# Reshaping a nanobody against carbonic anhydrase

The target was a carbonic anhydrase, from the enzyme family that interconverts carbon dioxide and bicarbonate. The site was a patch of loops and the helices and strands beside them.

Target sequence: MAEGKFATSVTCMDGRIQLPLAKWIKENYSVDYVDAITEPGVDKKVADNSDLESIKTKVGISINAHKSELIVVSGHYDCAGNPVSDEEHKSQIKKGVEVISSWNTGAKVIGVWVDDTWNVNVL

Starting nanobody: EVQLVESGGGLVQPGGSLTLSCAASGFTFSDYLMAWYRQAPGKKRELVAYINSKGSTLYMKSVKGRFTISRDNAKNSVYLQMNSLRAEDTAVYYCAAENRGINAEYWGQGTLVTVSS

Folding the sequences together gives this model.
């Protein structure tokens, strides 16, 4: 069983955001590690609330095995898997927070936007 | 009618302590995640700490070790013990309750904490 405090990140697989996002989470919250659950264009997928069994299972592992108390749902600038406007991304991220919150994991769910300078912005 | 009423704010010197209280009514308190947020002038409201219905807690890194959130389900109350206060902790502090399973979110009116010489 892993030791330390974990957060759960539901994020696009895009390599450009992995380090900035994980660093931001660790710098802003009292957690030691960040579990990464990835799907291309994940903000759209979660917002659509369809075909989420794999994501939900992985979130469940992060919550139950690692005792994560924070889930961060993200979208990002220039996303090939979800090529929509920044404003539409932010709307999808907010909807995704509602969808994941409905799973009643006990963890706090927040949404973040990773912008064109790879800075993380809470929504 | 749902009410969240904060108390305990005030003026305190750096290094001092305050205890914030939030009395809740109008909902099944034990089913809700309770949180403290704060908003300093010109800044966005930020999560400070939360405590879920099972008593698990999370803190912002900047307050970890100085602030302690707790709840008393019998008194329908949530508390924030703030120790080793700094000027940057100056803000209006808000009590919040949420149950995302039923899409419920409630907020208090806020209580001002000023940390100044």
């Amino acid at each position: 069983m892993a030791e330390g405090k974990f957060a759960t990140s539901v994020t696009c697989m895009d390599g450009r955001i992995q380090l900035p996002l994980a660093k931001w989470i660790k710098e802003n919250y009292s957690v030691d590690y960040v579990d990464a659950i990835t799907e291309p264009g994940v903000d759209k997928k979660v917002a659509d609330n369809s075909d989420l069994e794999s994501i939900k299972t992985k979130v469940g592992i992060s919550i139950n095995a690692h005792k994560s108390e924070l889930i961060v749902v993200s979208g990002h600038y220039d996303c090939a898997g979800n090529p929509v406007s920044d404003e539409e991304h932010k709307s999808q991220i907010k909807k995704g927070v509602e969808v994941i919150s409905s799973w009643n994991t006990g963890a706090k769910v927040i949404g973040v936007w990773v912008d064109d300078t790879w800075n993380v912005n809470v929504l | 009618e749902v009410q969240l009423v904060e108390s305990g704010g005030g003026l305190v010197q750096p290094g001092g302590s305050l205890t914030l209280s939030c009395a809740a009514s109008g909902f099944t308190f034990s089913d809700y995640l309770m949180a403290w947020y704060r908003q300093a002038p010109g800044k966005k409201r930020e999560l400070v700490a939360y405590i879920n219905s099972k008593g698990s807690t999370l803190y912002m890194k900047s307050v970890k070790g100085r602030f302690t959130i707790s709840r008393d389900n019998a008194k329908n109350s949530v508390y924030l013990q703030m120790n080793s206060l700094r000027a940057e902790d100056t803000a209006v502090y808000y009590c919040a309750a949420e149950n995302r399973g039923i899409n419920a979110e409630y907020w208090g009116q806020g209580t001002l904490v000023t940390v100044s010489s």

Residues are numbered sequentially along each chain, without an antibody numbering scheme. Every structure and binding outcome here came from computation, and none from experiment.

In the starting model, the nanobody's CDR2 and nearby framework lay against target Glu27 through Ser30, Glu69 and Leu70. CDR3 reached target Ser101 and Lys108, which flank a loop running from Asn104 to Ala107. Each design added mutations to the best sequence so far, called the template.

## 1. Gly101 to Asn

Changing Gly101 to Asn in CDR3 had a negative predicted effect, so the template stood. The glycine had only grazed target Asn104, and the mutant could not be placed reliably on the target, leaving the cause unclear.

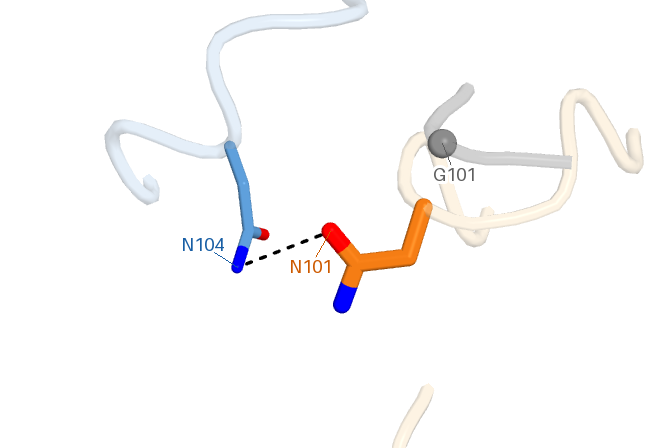
Gly101 to Asn beside target Asn104, with the old side chain gray, the new one orange and target residues blue. Here and below, any dashes link polar atoms that lie close in one sampled model; the text follows the consensus of the predictions, so the two can differ.

## 2. Arg100 to Gln

With Arg100 changed to Gln in CDR3, the design scored above the template and replaced it. Arginine had rested against target Ser101, with its positive charge close to that of target Lys108. Glutamine kept the Ser101 contact and hydrogen-bonded to the backbone of target Ala107, while binder Tyr50 gained a bond to the backbone of target Gly106. Trading repulsion for hydrogen bonding probably helped.

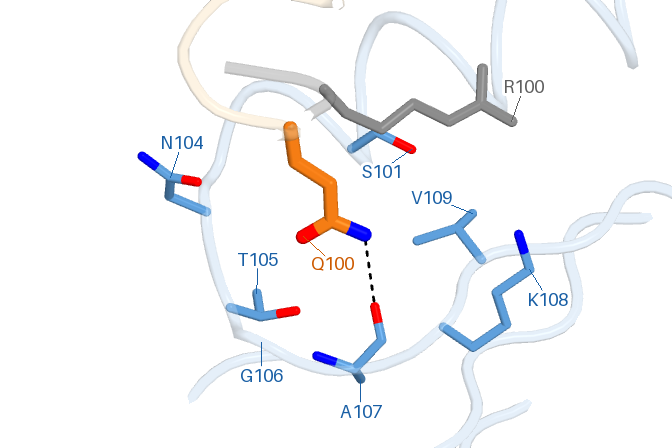
Arg100 to Gln, with target Ser101 and Asn104 through Val109.

## 3. Tyr50 to Gln, Gln100 to Ile

Tyr50 to Gln in CDR2, paired with Gln100 to Ile, scored far below the template, and both were dropped. Tyr50 had bonded to the target backbone at Glu69, Gly106 and Lys108, and Gln100 at Ala107. The pair removed an aromatic ring and a polar side chain, but without a trustworthy model of the complex, neither loss could be blamed.

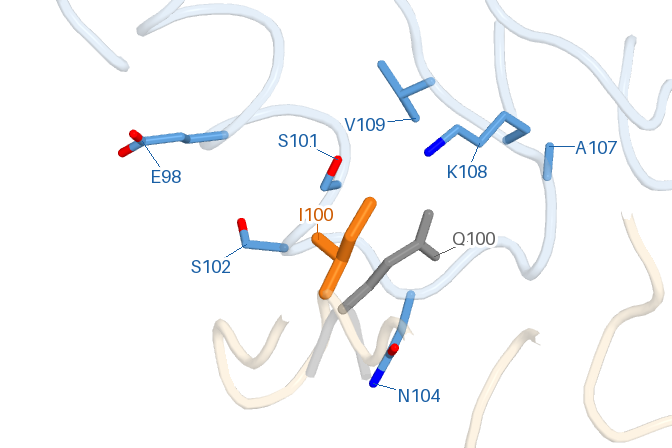
Gln100 to Ile, laid onto the earlier design's pose near target Ser101, Asn104 and Ala107.

## 4. Tyr50 to Phe, Asn99 to Asp

The predicted effect of Tyr50 to Phe with Asn99 to Asp was positive, and both entered the template. Lacking the hydroxyl, phenylalanine gave up tyrosine's hydrogen bonds, but its ring still lay against target Ala107 and Lys108. CDR3 position 99 had no lasting target contact before or after, while binder Gln100 gained contact with target Asn104. The hydroxyl seemed dispensable, though either mutation could have supplied the gain.

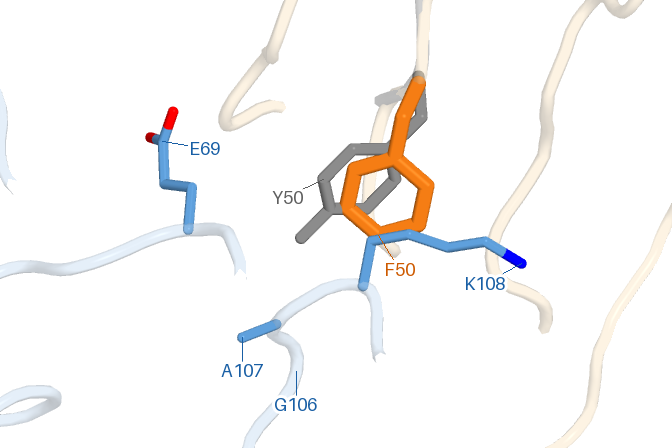
Tyr50 to Phe, with target Glu69, Gly106, Ala107 and Lys108.

## 5. Gly101 to Pro

Gly101 to Pro scored above the template and was carried forward. Proline settled against target Asn104, which glycine had hardly reached. Binder Gln100 lost its contact there, but binder Asn103 gained a hydrogen bond to the backbone of target Glu98. Proline restricts backbone motion, so it may have held CDR3 in a useful shape that neither glycine nor asparagine encouraged.

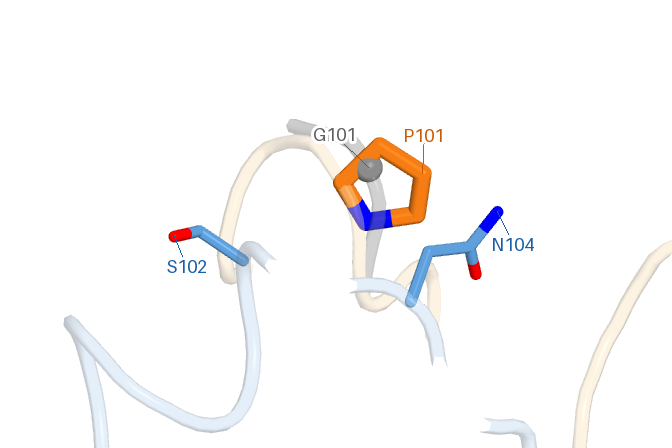
Gly101 to Pro, next to target Ser102 and Asn104.

## 6. Ser56 to Arg, Ile102 to Thr

Together, Ser56 to Arg in CDR2 and Ile102 to Thr in CDR3 had a positive predicted effect, making a new template. Arginine leaned on target Glu69 as serine had, without forming a salt bridge. Neither residue at binder position 102 held a steady target contact, although binder Gln100 regained its packing against target Asn104. The contacts at the mutated positions did not explain the gain.

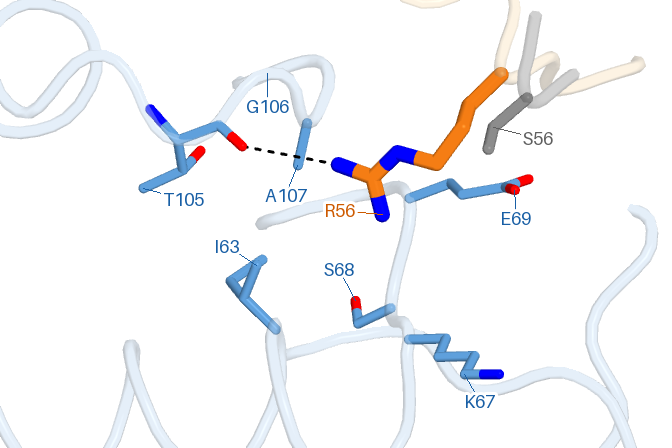
Ser56 to Arg, with target residues including Lys67, Glu69 and Gly106.

## 7. Gln100 to Phe

Replacing Gln100 with Phe put the design far below the template, so glutamine stayed. By now its amide was hydrogen-bonding to the target backbone at Thr105, Gly106 and Ala107. Phenylalanine's ring could not do this and merely brushed target Ser101 and Asn104. Binder Asn103 also lost its bond to target Glu98. New contacts elsewhere, including binder Leu47 against target Tyr29, apparently could not compensate.

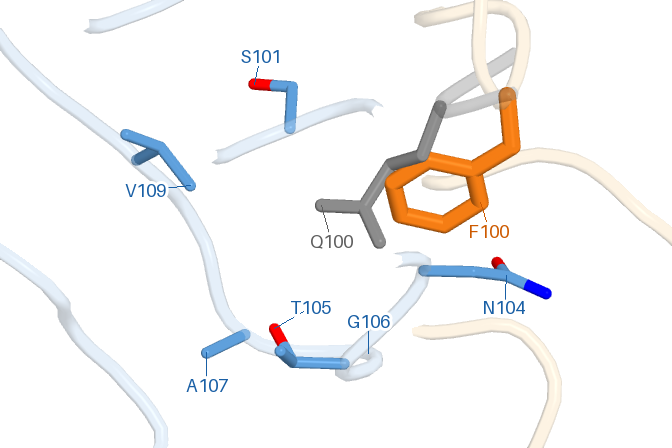
Gln100 to Phe, with target Ser101 and Asn104 through Ala107.

## 8. Leu33 to Ala, Glu98 to Asp

For Leu33 to Ala in CDR1 and Glu98 to Asp in CDR3, the predicted effect was negative, and neither was kept. Binder Glu98 had formed a salt bridge with target Lys108. Aspartate, equally charged but one carbon shorter, lost it. Alanine also gave up leucine's faint contact with target Gly106 and Ala107. The missing salt bridge was a plausible cause, but the mutations were not tested separately.

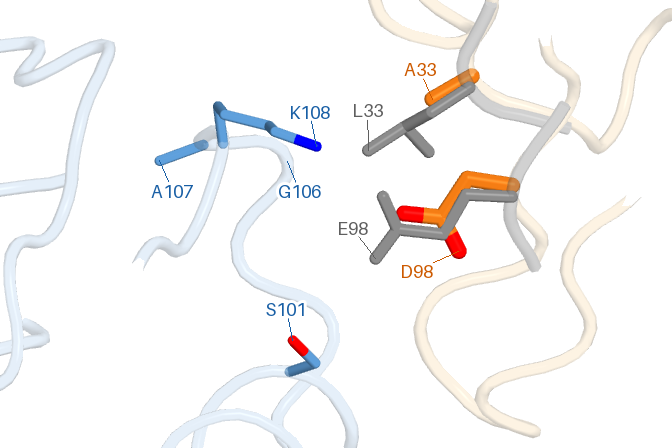
Binder Glu98 to Asp and Leu33 to Ala, with target Gly106, Ala107 and Lys108.

## 9. Arg56 to Ser

Reverting Arg56 to Ser scored about level with the template, which kept its arginine. Both side chains sat against target Glu69, so a positive charge seemed to add little here. Because this design still carried Thr102, it pointed to Ile102 to Thr as the useful mutation in design 6, perhaps acting through the shape of CDR3.

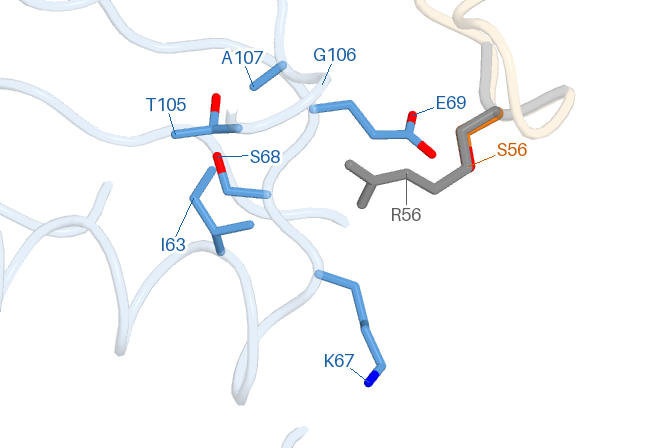
Arg56 to Ser, near target Lys67, Ser68 and Glu69.

## 10. Pro101 to Ala, Asn103 to Gly

Combining Pro101 to Ala with Asn103 to Gly had a strongly negative predicted effect, and the template held. Proline's packing against target Asn104 and asparagine's bond to target Glu98 gave way to glancing contacts. Binder Gln100, though unchanged, lost its hydrogen bonds to the target loop. Both mutations allow more backbone motion, so a looser CDR3 may have let the glutamine slip.

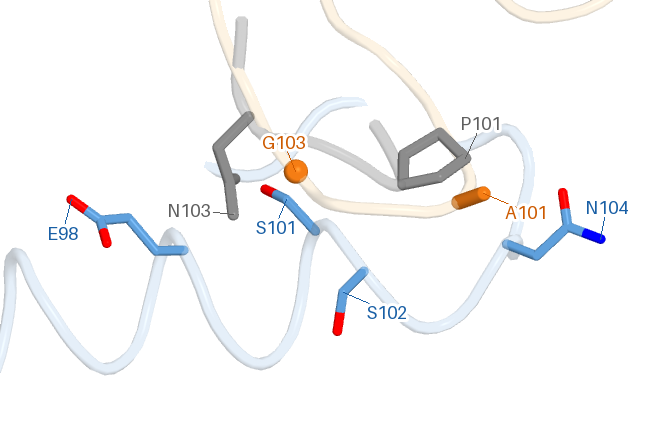
Asn103 to Gly and Pro101 to Ala, with target Glu98, Ser101, Ser102 and Asn104.

## 11. Leu33 to Thr, Asn52 to His

The design carrying Leu33 to Thr and Asn52 to His scored far below the template and was discarded. In CDR2, Asn52 had hydrogen-bonded to the backbone of target Gly106, whereas histidine only rested against that residue. Threonine made no steady contact, and binder Phe50 lost its packing against target Ala107. The bulkier histidine may have disturbed the fit, although Thr33 could have contributed.

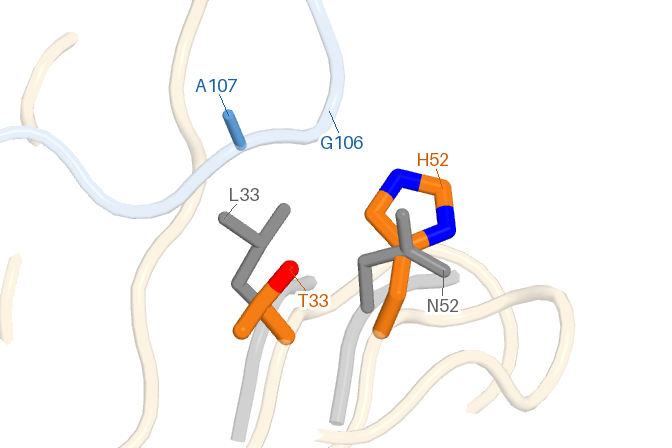
Asn52 to His and Leu33 to Thr, beside target Gly106 and Ala107.

## 12. Thr57 to Tyr, Asn103 to His

Thr57 to Tyr in CDR2, with Asn103 to His, scored below the template and was not adopted. Tyrosine, like threonine, only skimmed target Lys5 and Glu69. Histidine spread across target Val97, Glu98 and Ser101 but lacked asparagine's bond to the backbone. Binder Gln100 also lost its contacts with target Asn104 and Thr105, suggesting that the pair unsettled CDR3.

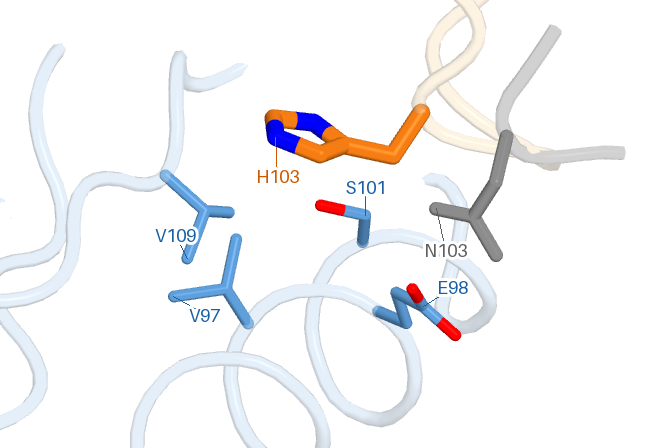
Asn103 to His, with target Val97, Glu98, Ser101 and Val109.

## 13. Tyr59 to Asp, Pro101 to His

Mutating Tyr59 to Asp in CDR2 and Pro101 to His gave a large negative predicted effect, leaving the template unchanged. Aspartate preserved the backbone-to-backbone bond with target Ser30, and histidine still met target Asn104. The losses appeared elsewhere: binder Phe50 parted from target Ala107, and binder Gln100 from target Asn104 and Thr105. This fitted a shaping role for proline, though Asp59 might also have been costly.

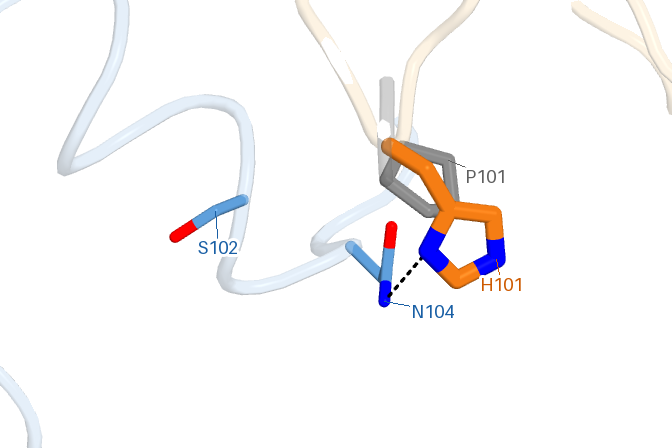
Pro101 to His, near target Ser102 and Asn104.

## 14. Gln100 to Ser

On its own, Gln100 to Ser scored far below the template and was set aside. Serine made only light contact with target Ser101, Ser102 and Asn104, and the bonds to the target backbone at Thr105 through Ala107 disappeared. Polarity alone seemed insufficient, since the position probably needed glutamine's reach and amide group.

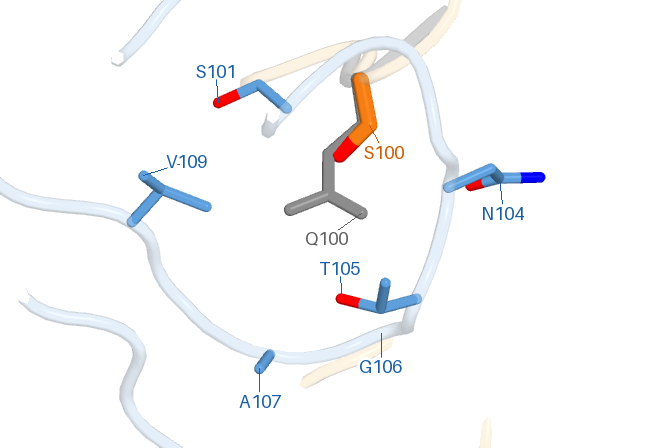
Gln100 to Ser, with target Ser101 and Asn104 through Ala107.

## 15. Arg56 to Trp, Gln100 to Ser

When Arg56 to Trp accompanied Gln100 to Ser, the predicted effect was strongly negative, and neither was retained. Tryptophan lay against target Glu69 as arginine had, while Ser100 again failed to bond to the target loop. Serine alone had already caused a large drop, so this showed mainly that tryptophan could not rescue it.

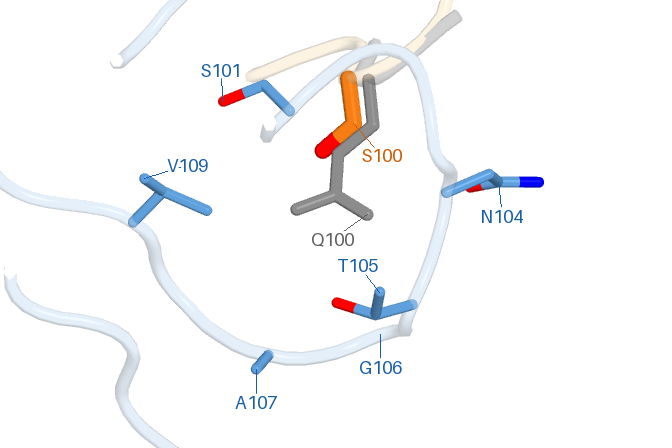
Gln100 to Ser, shown with target Asn104, Thr105, Gly106 and Ala107.

## 16. Asn103 to Tyr

Asn103 to Tyr scored below the template, which remained in place. Like histidine, tyrosine covered target Val97, Glu98 and Ser101 without bonding to the Glu98 backbone. Binder Asn52 and Gln100 gained contacts, but binder Phe50 lost its hold on target Ala107. A small, well-placed amide appeared to suit this helix better than a broad ring.

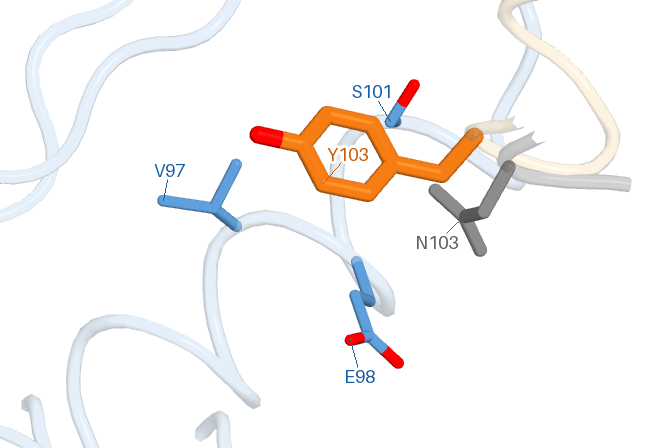
Asn103 to Tyr, beside target Val97, Glu98 and Ser101.

## The final design and its lessons

The best was design 6, which scored far above the starting nanobody and had a confidently predicted interface. It carried Tyr50 to Phe, Ser56 to Arg, Asn99 to Asp, Arg100 to Gln, Gly101 to Pro and Ile102 to Thr.

Final sequence: EVQLVESGGGLVQPGGSLTLSCAASGFTFSDYLMAWYRQAPGKKRELVAFINSKGRTLYMKSVKGRFTISRDNAKNSVYLQMNSLRAEDTAVYYCAAEDQPTNAEYWGQGTLVTVSS

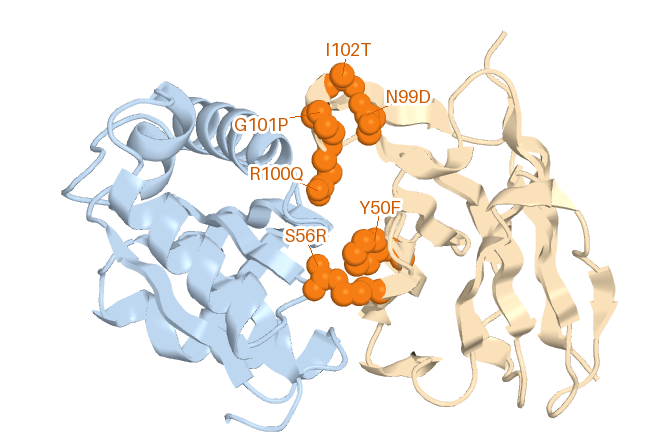
The final complex, with the target pale blue, the nanobody pale orange and side chains that differ from the start as orange spheres.

Above all, the predictions favored neutral amides that could hydrogen-bond to the target's backbone. Binder Gln100 was the clearest case, reaching target Thr105 through Ala107, followed by binder Asn103 at target Glu98. Binder Pro101 met target Asn104 and probably steadied this arrangement.

Paired mutations gave less direct support for binder Asn52 at target Gly106, an aromatic ring at binder position 50 against target Ala107 and Lys108, and a full-length glutamate at binder position 98 to reach that lysine. Binder Tyr37, Leu58 and Lys61 also made contacts but were never varied. Binder position 56 accepted serine or arginine, while Thr102 seemed to help indirectly.

The predictions argued against a positive, aromatic or short side chain at binder position 100, large rings at 103, and changes likely to loosen CDR3. Extra contacts elsewhere did not make up for losing that loop's hydrogen bonds to the target backbone.